Covering a protein surface that mixes charged and greasy side chains means solving two problems at once. Hydrophobic groups gain from being shielded from water, while charged groups pay for burial unless they find a partner. The target here, a thioredoxin from Rhodopirellula, has such a surface, with glutamates, leucines and aromatic rings spread over strands, helix and loops. The binder is a nanobody (VHH).

Target sequence: MEEDKPLMVVVGAPWCPACETLKKTTIANMQNSGELDGVSVALVDRDAEPELAKTLMENEKMIPQIILYSKTEDGRWSRRKLTGYQPVQPVRSLIKRVTATLGRG

Starting nanobody: QVQLQESGGGLVQAGGSLRLSCKASGIAFDGILMTWYRQAPGKERELVALIFFGGPTKTVDSVKGRFTISRDNVQNTVYLEMNNLKPEDTAVYYCNAYALLRSKTYWGQGTQVTVSS

The two are predicted to dock like this:
């Protein structure tokens, strides 16, 4: 039923101050404002789930990572990533870029 | 209460195929990440494949092209289609669900896959 929702995966660790700040400020603020209501969010702890995190992070090893998956109009999944701490505006812009479905304005 | 139930394991000859199933119940959330892990005797548990709810899939290099993960949205079931099986694929296969926003995981009981030469 929600299989076409964008999926945001946040990879971090509890010892990582930038990761905790991202989770506790940027992500929390966007959740509270309702900006993430149309987005599925998964929080992955790199140390608790090392093989999963390695698979999701691919070649990049820096944390936090925000990985956004979205289904394009042709039915394929696209993947976009932000690395390091991010305030709300870059994350908001990333979400808007992948949720734009306007064929014409 | 979240429960994961694996099935479909068994004994198969090398070159054969099996389809594992993982039925999830008690999950009320969107955006559950489902994974298959395996653990061979004397080895550490390793990730095999993942699928986001309604989303992208990924398999690890050692099984790329032989294993396919998929999901039945009506049955809330995740499958692992295993083809061209080799003796080194022998392991207990575990299903894992990763709940959004709570950073919490759930494990199934495991299903044995044995590939004879």
């Amino acid at each position: 039923m929600e299989e076409d929702k964008p999926l945001m995966v946040v990879v971090g660790a509890p010892w990582c101050p930038a990761c905790e700040t991202l989770k506790k400020t940027t992500i929390a603020n966007m959740q509270n404002s309702g900006e993430l209501d149309g987005v599925s969010v998964a929080l992955v702890d790199r140390d608790a789930e090392p093989e999963l995190a390695k698979t999701l992070m691919e070649n990049e090893k820096m944390i936090p990572q925000i990985i956004l998956y979205s289904k394009t109009e042709d039915g394929r999944w696209s993947r976009r990533k932000l690395t390091g701490y991010q305030p709300v505006q870059p994350v908001r812009s990333l979400i808007k870029r992948v949720t734009a479905t306007l064929g014409r304005g | 209460q979240v429960q994961l139930q694996e099935s479909g394991g068994g004994l198969v000859q090398a070159g054969g195929s099996l389809r594992l199933s993982c039925k999830a119940s008690g999950i009320a959330f969107d955006g559950i990440l489902m994974t298959w892990y395996r653990q061979a005797p004397g080895k550490e548990r390793e990730l095999v494949a993942l699928i986001f709810f309604g989303g992208p899939t990924k398999t690890v290099d050692s099984v790329k092209g032989r294993f396919t993960i998929s999901r039945d949205n009506v049955q809330n079931t995740v499958y692992l289609e295993m083809n061209n099986l080799k003796p080194e694929d022998t392991a207990v296969y575990y299903c894992n669900a990763y709940a959004l926003l709570r950073s919490k995981t759930y494990w199934g009981q495991g299903t044995q896959v044995t590939v004879s030469s």

All structures and binding effects below are model predictions, not experimental findings. Residues are numbered sequentially along each chain, not by an antibody scheme. Each candidate is made from the best design so far and compared with it, beginning with a starting design that the model cannot place on the target with confidence.

## Candidate 1: G54A

The complex formed with the nanobody bearing G54A is likely about as tight as with the starting design. The edit adds a methyl group in CDR2 and restricts the backbone a little. Neither version settles into a reliable pose, so there are no contacts to compare, and the starting design stays.

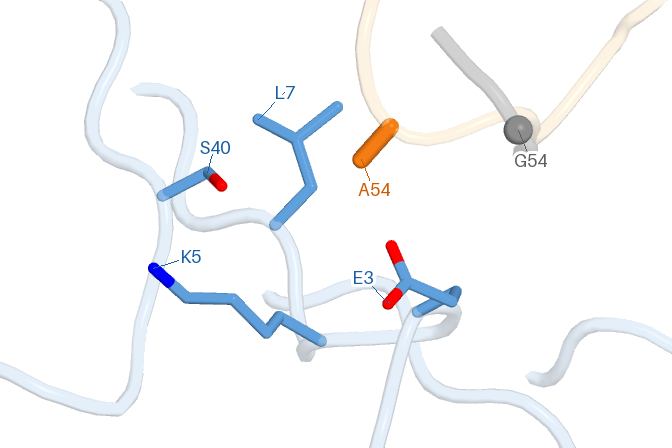
G54A near target E3, K5, L7 and S40, with the old side chain in gray, the new one in orange and target residues in blue. Only one of the repeated predictions is pictured each time, with dashes for its possible hydrogen bonds; the text goes by what most predictions agree on, which may be fewer bonds.

## Candidate 2: F52L/K58T/Y98F

With F52L/K58T/Y98F, predicted affinity falls below that of the starting design. CDR2 loses an aromatic ring and a positive charge, and CDR3 loses a hydroxyl. The binding mode remains uncertain, and the loss cannot be assigned to any one edit. None is kept.

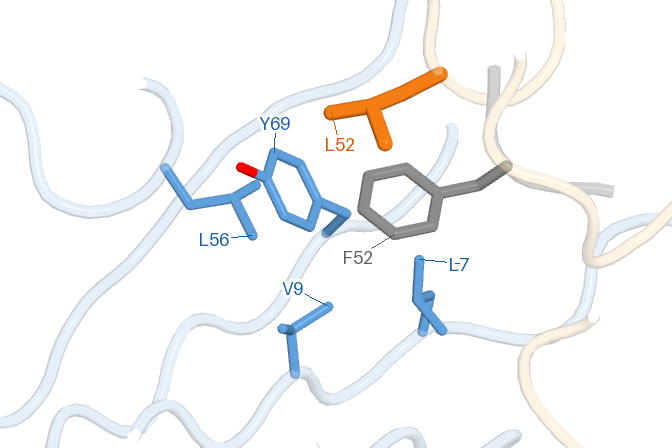
F52L with target L7, V9, L56 and Y69.

## Candidate 3: G54N/P56A/K58E

In this binder, G54N/P56A/K58E boosts predicted binding, and a confident pose appears. The nanobody's N54 makes a backbone-to-backbone hydrogen bond with target D4, bonds to the backbone of target K5, and rests against target L7 and W77. Its A56 sits against the rings of target Y69 and W77.

The nanobody's new E58 lies along target Y69 and R79, with a hydrogen bond to the tyrosine and a salt bridge to the arginine. Swapping lysine for glutamate makes chemical sense beside an arginine, although the target's own E58 is close enough to repel it. These CDR2 edits arrive together, so none can take sole credit. All are carried forward.

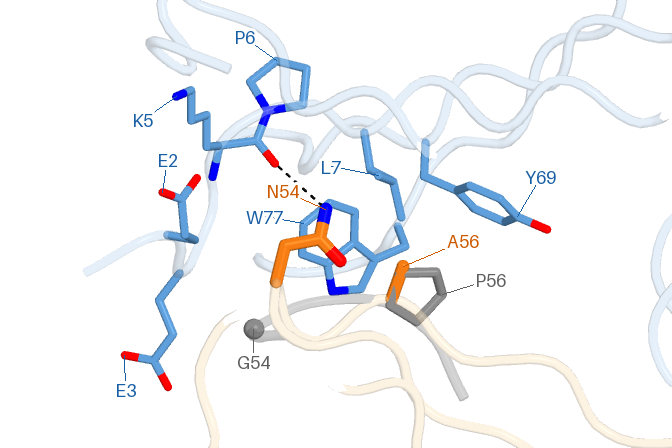
G54N and P56A with target E2, E3, K5, P6, L7, Y69 and W77.

## Candidate 4: L33M

The complex bearing L33M is likely looser than with the best design so far. The nanobody's L33, in CDR1, meets L52 on a target helix, and with methionine the pose becomes uncertain. Both side chains are hydrophobic, so the compact, branched leucine may simply fit better than a flexible, unbranched chain. L33 stays.

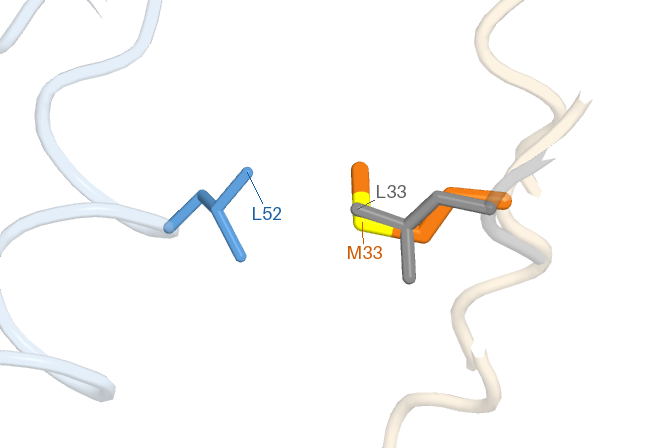
L33M with target L52.

## Candidate 5: F52L

For F52L on its own, affinity is predicted to drop. The nanobody's F52, in CDR2, lies among target L7, V9, L56 and Y69, a hydrophobic cluster that joins strand and helix. Leucine is smaller and lacks the broad, flat face of a ring, so it probably cannot cover the same area. The model no longer finds a dependable pose, and the phenylalanine is retained.

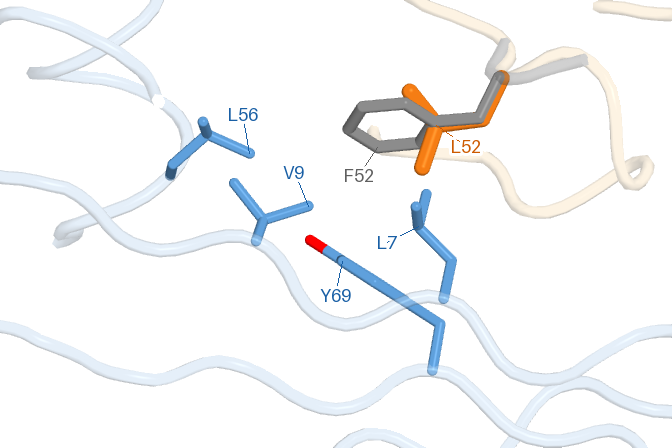
F52L, laid onto the earlier design's pose, with target L7, V9, L56 and Y69.

## Candidate 6: E58D

The edit E58D reduces predicted binding. Aspartate keeps the negative charge at this CDR2 position but is one methylene shorter, and the complex loses its well-defined arrangement. The likely issue is reach: glutamate can hydrogen-bond to target Y69 and pair with target R79 while lying against both. The nanobody keeps E58.

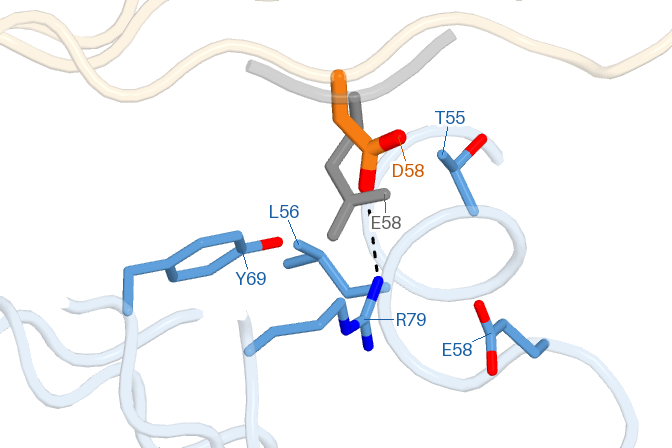
Nanobody E58D with target T55, L56, E58, Y69 and R79.

## Candidate 7: L100F

With L100F, the complex is likely much tighter than with the best design so far. Leucine at this CDR3 position touches only target A42, whereas phenylalanine extends along the strand to L43 and V44 as well. A larger, flatter side chain presumably shields more of this nonpolar stretch from water. F100 is carried forward.

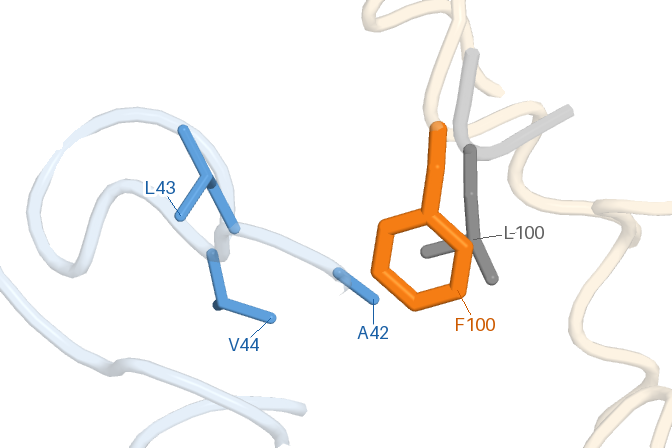
L100F with target A42, L43 and V44.

## Candidate 8: A56F

Predicted affinity falls sharply with A56F. The nanobody's A56 fits against target Y69 and W77, and a ring might seem a natural partner for those aromatics. Yet with phenylalanine the model cannot settle on a pose. The space that accepts a methyl group probably has no room for a ring, and A56 stays.

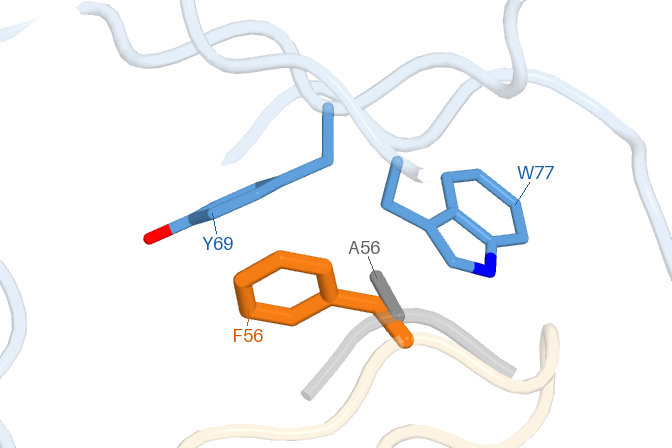
A56F with target Y69 and W77.

## Candidate 9: F53T

In this nanobody, F53T greatly reduces predicted binding. F53, in CDR2, covers target L7 and S40. Threonine gives up those contacts and only grazes E2 and E3 near the target's N-terminus. A short polar side chain seems a poor substitute for a ring over the leucine, and the edit is dropped.

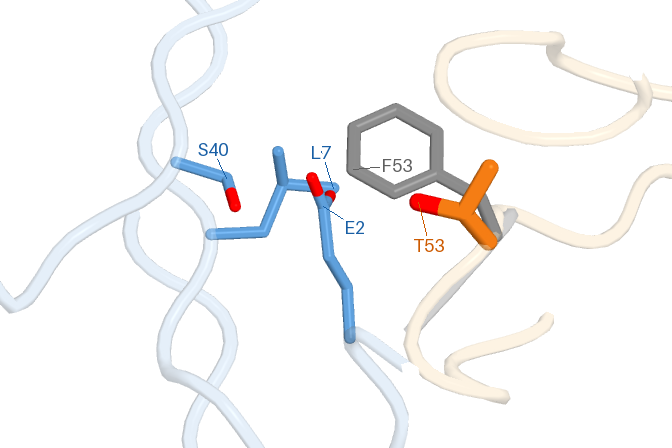
F53T with target E2, L7 and S40.

## Candidate 10: A28I

The complex bearing A28I is likely no different in strength from that of the best design so far. Neither alanine nor isoleucine at this CDR1 position makes lasting contact with the target, so the extra hydrophobic bulk has nothing obvious to bury. The edit is not adopted.

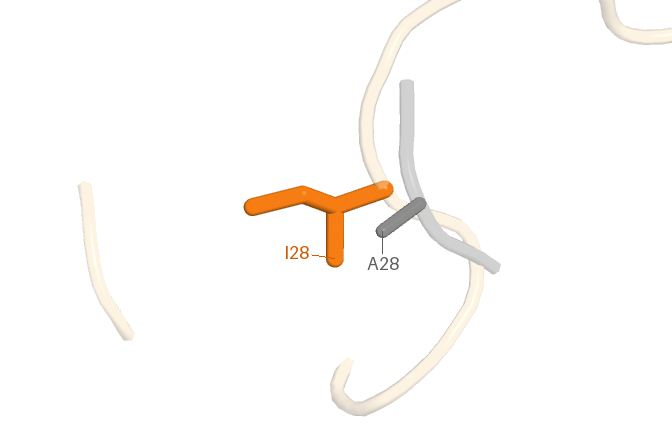
A28I, with no target residue close enough to be drawn.

## Candidate 11: D30R/F53T

With D30R/F53T, computed affinity is far below that of the best design so far. The nanobody's D30, in CDR1, has no steady partner, and arginine there merely brushes target M1. T53 now hydrogen-bonds to target E2, and the nanobody's Y98 picks up contact with target L52.

These gains apparently do not replace the F53 ring against target L7 and S40. Since F53T alone already brings a large predicted loss, it is the likely cause, and the effect of D30R is unclear. Neither edit is kept.

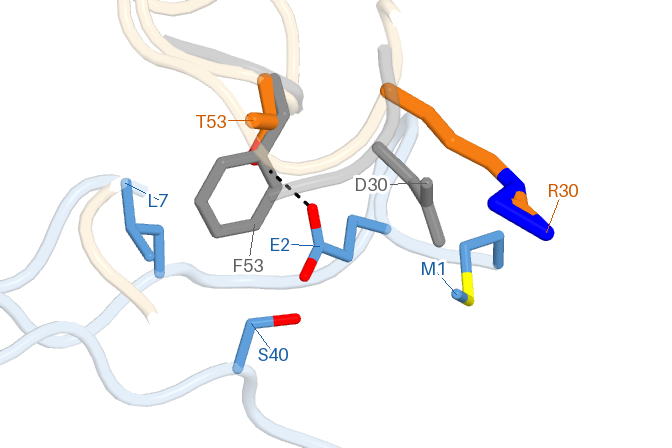
F53T and D30R with target M1, E2, L7 and S40.

## Candidate 12: G55I

The edit G55I strongly reduces predicted binding. The nanobody's G55, in CDR2, hydrogen-bonds through its backbone to target W77, and isoleucine leaves the placement unresolved. Glycine allows close approach and backbone angles that a branched residue resists, and either could matter here. G55 stays.

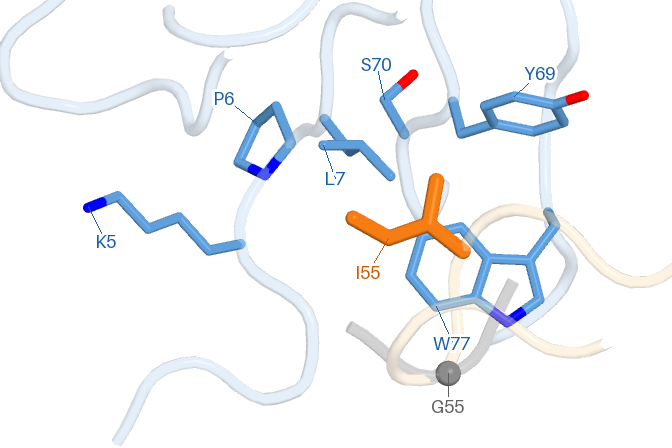
G55I, laid onto the earlier design's pose, with target K5, P6, L7, Y69, S70 and W77.

## Candidate 13: F53D/A56S

The complex bearing F53D/A56S is likely much looser, and it has no reliable pose. Aspartate puts a charge where the nanobody's ring covered target L7, near an acidic N-terminus. Serine adds a hydroxyl where a methyl met target Y69 and W77. Both edits make a nonpolar contact polar, and their shares of the loss cannot be separated. Both are discarded.

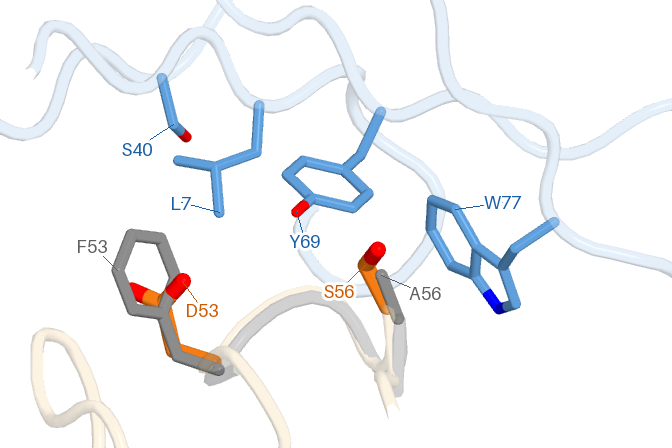
F53D and A56S with target L7, S40, Y69 and W77.

## Candidate 14: L50A/G55Y/A56G

For L50A/G55Y/A56G, predicted affinity drops steeply, and the model loses confidence in the pose. In CDR2, the edits shorten L50, which lightly touches target L52 and T55, put a ring on the glycine that bonds to target W77, and remove the methyl at position 56. The G55I result makes G55Y a plausible culprit, though the others may contribute. None is carried forward.

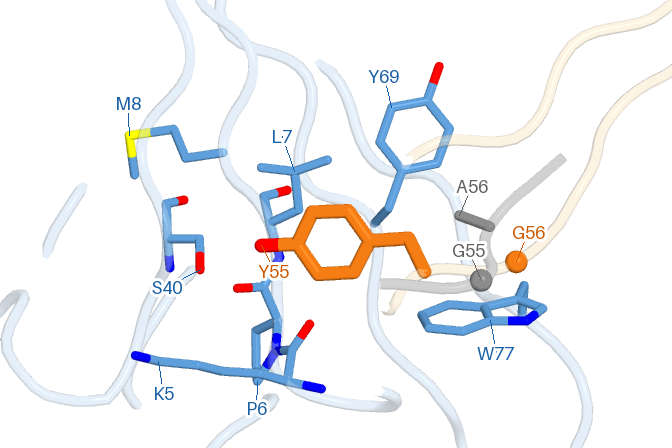
G55Y and A56G, laid onto the earlier design's pose, with target K5, P6, L7, M8, S40, Y69 and W77.

## Candidate 15: N54R

In this binder, N54R greatly reduces predicted binding. Arginine finds contacts of its own, hydrogen-bonding to target S40 and the backbone of target E2, and lying against target E2, K5 and W77. But the asparagine's bonds to the backbone of target D4 and K5 are gone, as is its contact with target L7, and the new positive charge sits near that of K5. The lost backbone pairing and the repulsion probably outweigh the gains. N54 stays.

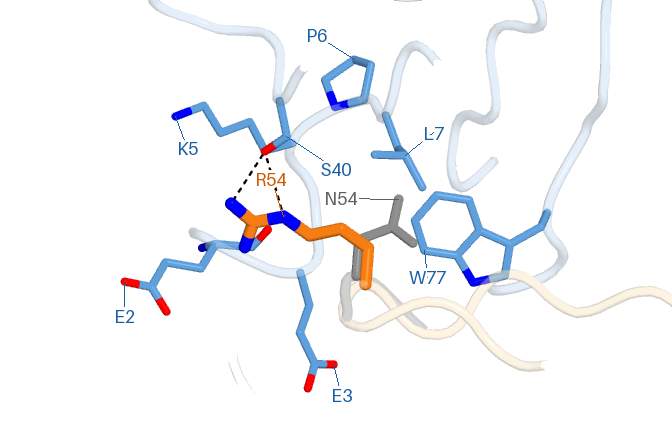
N54R with target E2, E3, K5, P6, L7, S40 and W77.

## Candidate 16: F52L/A56G

With F52L/A56G, the complex is likely far looser than with the best design so far, and its geometry becomes uncertain. Both edits remove hydrophobic bulk from CDR2, one facing target L7, V9, L56 and Y69, the other facing target Y69 and W77. F52L is already unfavorable alone, but it was tried in an earlier design, so the added cost of A56G is hard to judge. Neither is kept.

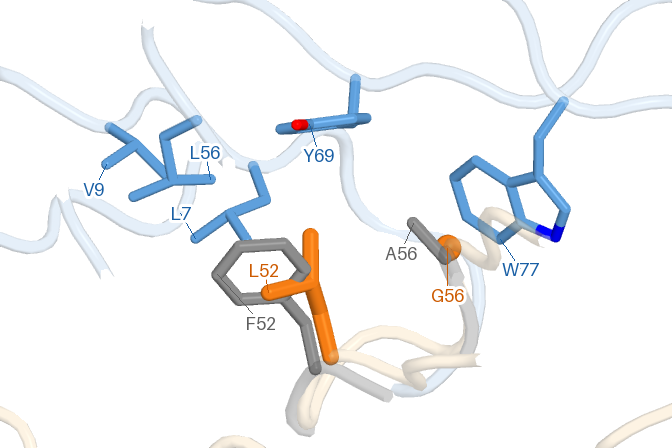
F52L and A56G with target L7, V9, L56, Y69 and W77.

## Candidate 17: A28T/R102T

Predicted affinity improves with A28T/R102T. Neither position, one in CDR1 and the other in CDR3, holds a steady contact with the target before or after. The nanobody's F53 does gain contact with target A42, which could reflect a small shift in the loops, but the contacts do not really explain the gain or say which edit matters. Both are carried forward.

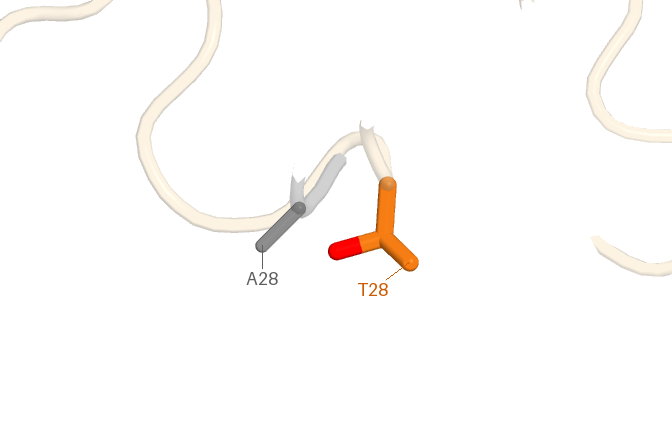
A28T, with no target residue close enough to be drawn.

## Candidate 18: Y98L

The edit Y98L boosts predicted binding. Tyrosine and leucine at this CDR3 position both lie against target E49, so the contacts offer no clear reason. The smaller side chain may fit more comfortably, though that is only a guess. L98 is carried forward.

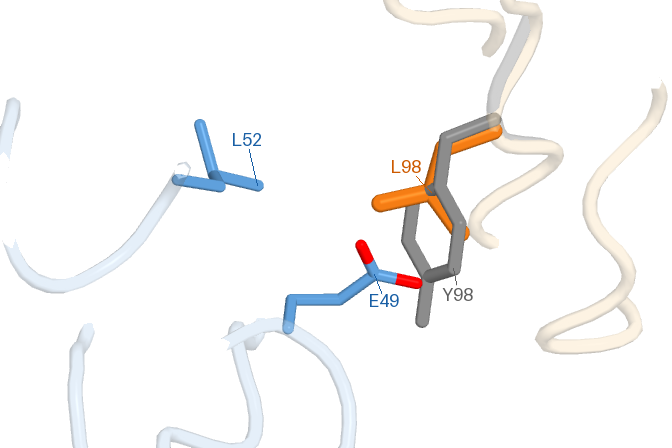
Y98L with target E49 and L52.

## Candidate 19: L50I

The complex bearing L50I is likely looser than with the best design so far. Isoleucine presses more fully against target L52 and T55 than leucine does, and the nanobody's F100 picks up target V44, a contact that comes and goes between designs. However, the nanobody's E58 no longer lies snugly against target R79. Branching closer to the backbone may nudge CDR2, improving one contact at the expense of another. L50 stays.

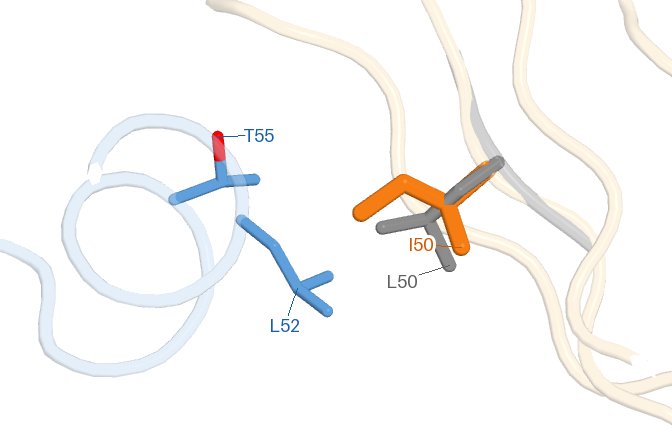
L50I with target L52 and T55.

## What this target wants

The best design overall is candidate 18, which carries A28T/G54N/P56A/K58E/Y98L/L100F/R102T. It has a confidently modelled interface and is predicted to bind far better than the starting design.

Final nanobody: QVQLQESGGGLVQAGGSLRLSCKASGITFDGILMTWYRQAPGKERELVALIFFNGATETVDSVKGRFTISRDNVQNTVYLEMNNLKPEDTAVYYCNALAFLTSKTYWGQGTQVTVSS

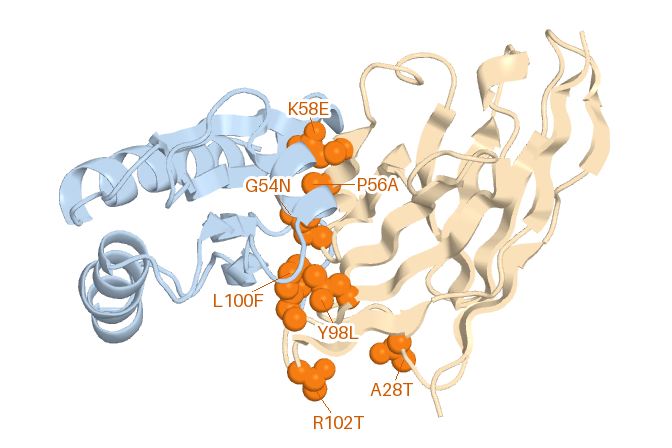
The whole final complex, with the target in pale blue, the nanobody in pale orange and side chains that differ from the start as orange spheres.

The predictions favor an interface built around CDR2, with aromatic rings at nanobody positions 52 and 53. F52 covers target L7, V9, L56 and Y69, and F53 covers target L7 and S40. The loop then needs a close fit: asparagine at 54 for the backbone of target D4 and K5, glycine at 55 beside target W77, and alanine at 56 against target Y69 and W77. At nanobody position 58, glutamate appears to have the charge and length to engage target Y69 and R79.

In CDR3, the predictions favor phenylalanine at 100, over target A42 and L43, and leucine at 98, beside target E49. Leucine is also preferred at nanobody positions 33 and 50, near target L52. The framework adds contacts that no edit tests: Y37 meets target E51, L47 meets target E51, L52 and T55, and R71 and N73 form a salt bridge and a hydrogen bond, respectively, with target E3.

The predictions argue against shrinking the ring at nanobody position 52, replacing the one at 53 with a small polar group, putting arginine at 54, adding bulk at 55 or 56, or shortening the acid at 58. On this surface, they favor side chains that match the space available, and a new contact is no gain if it displaces a better one.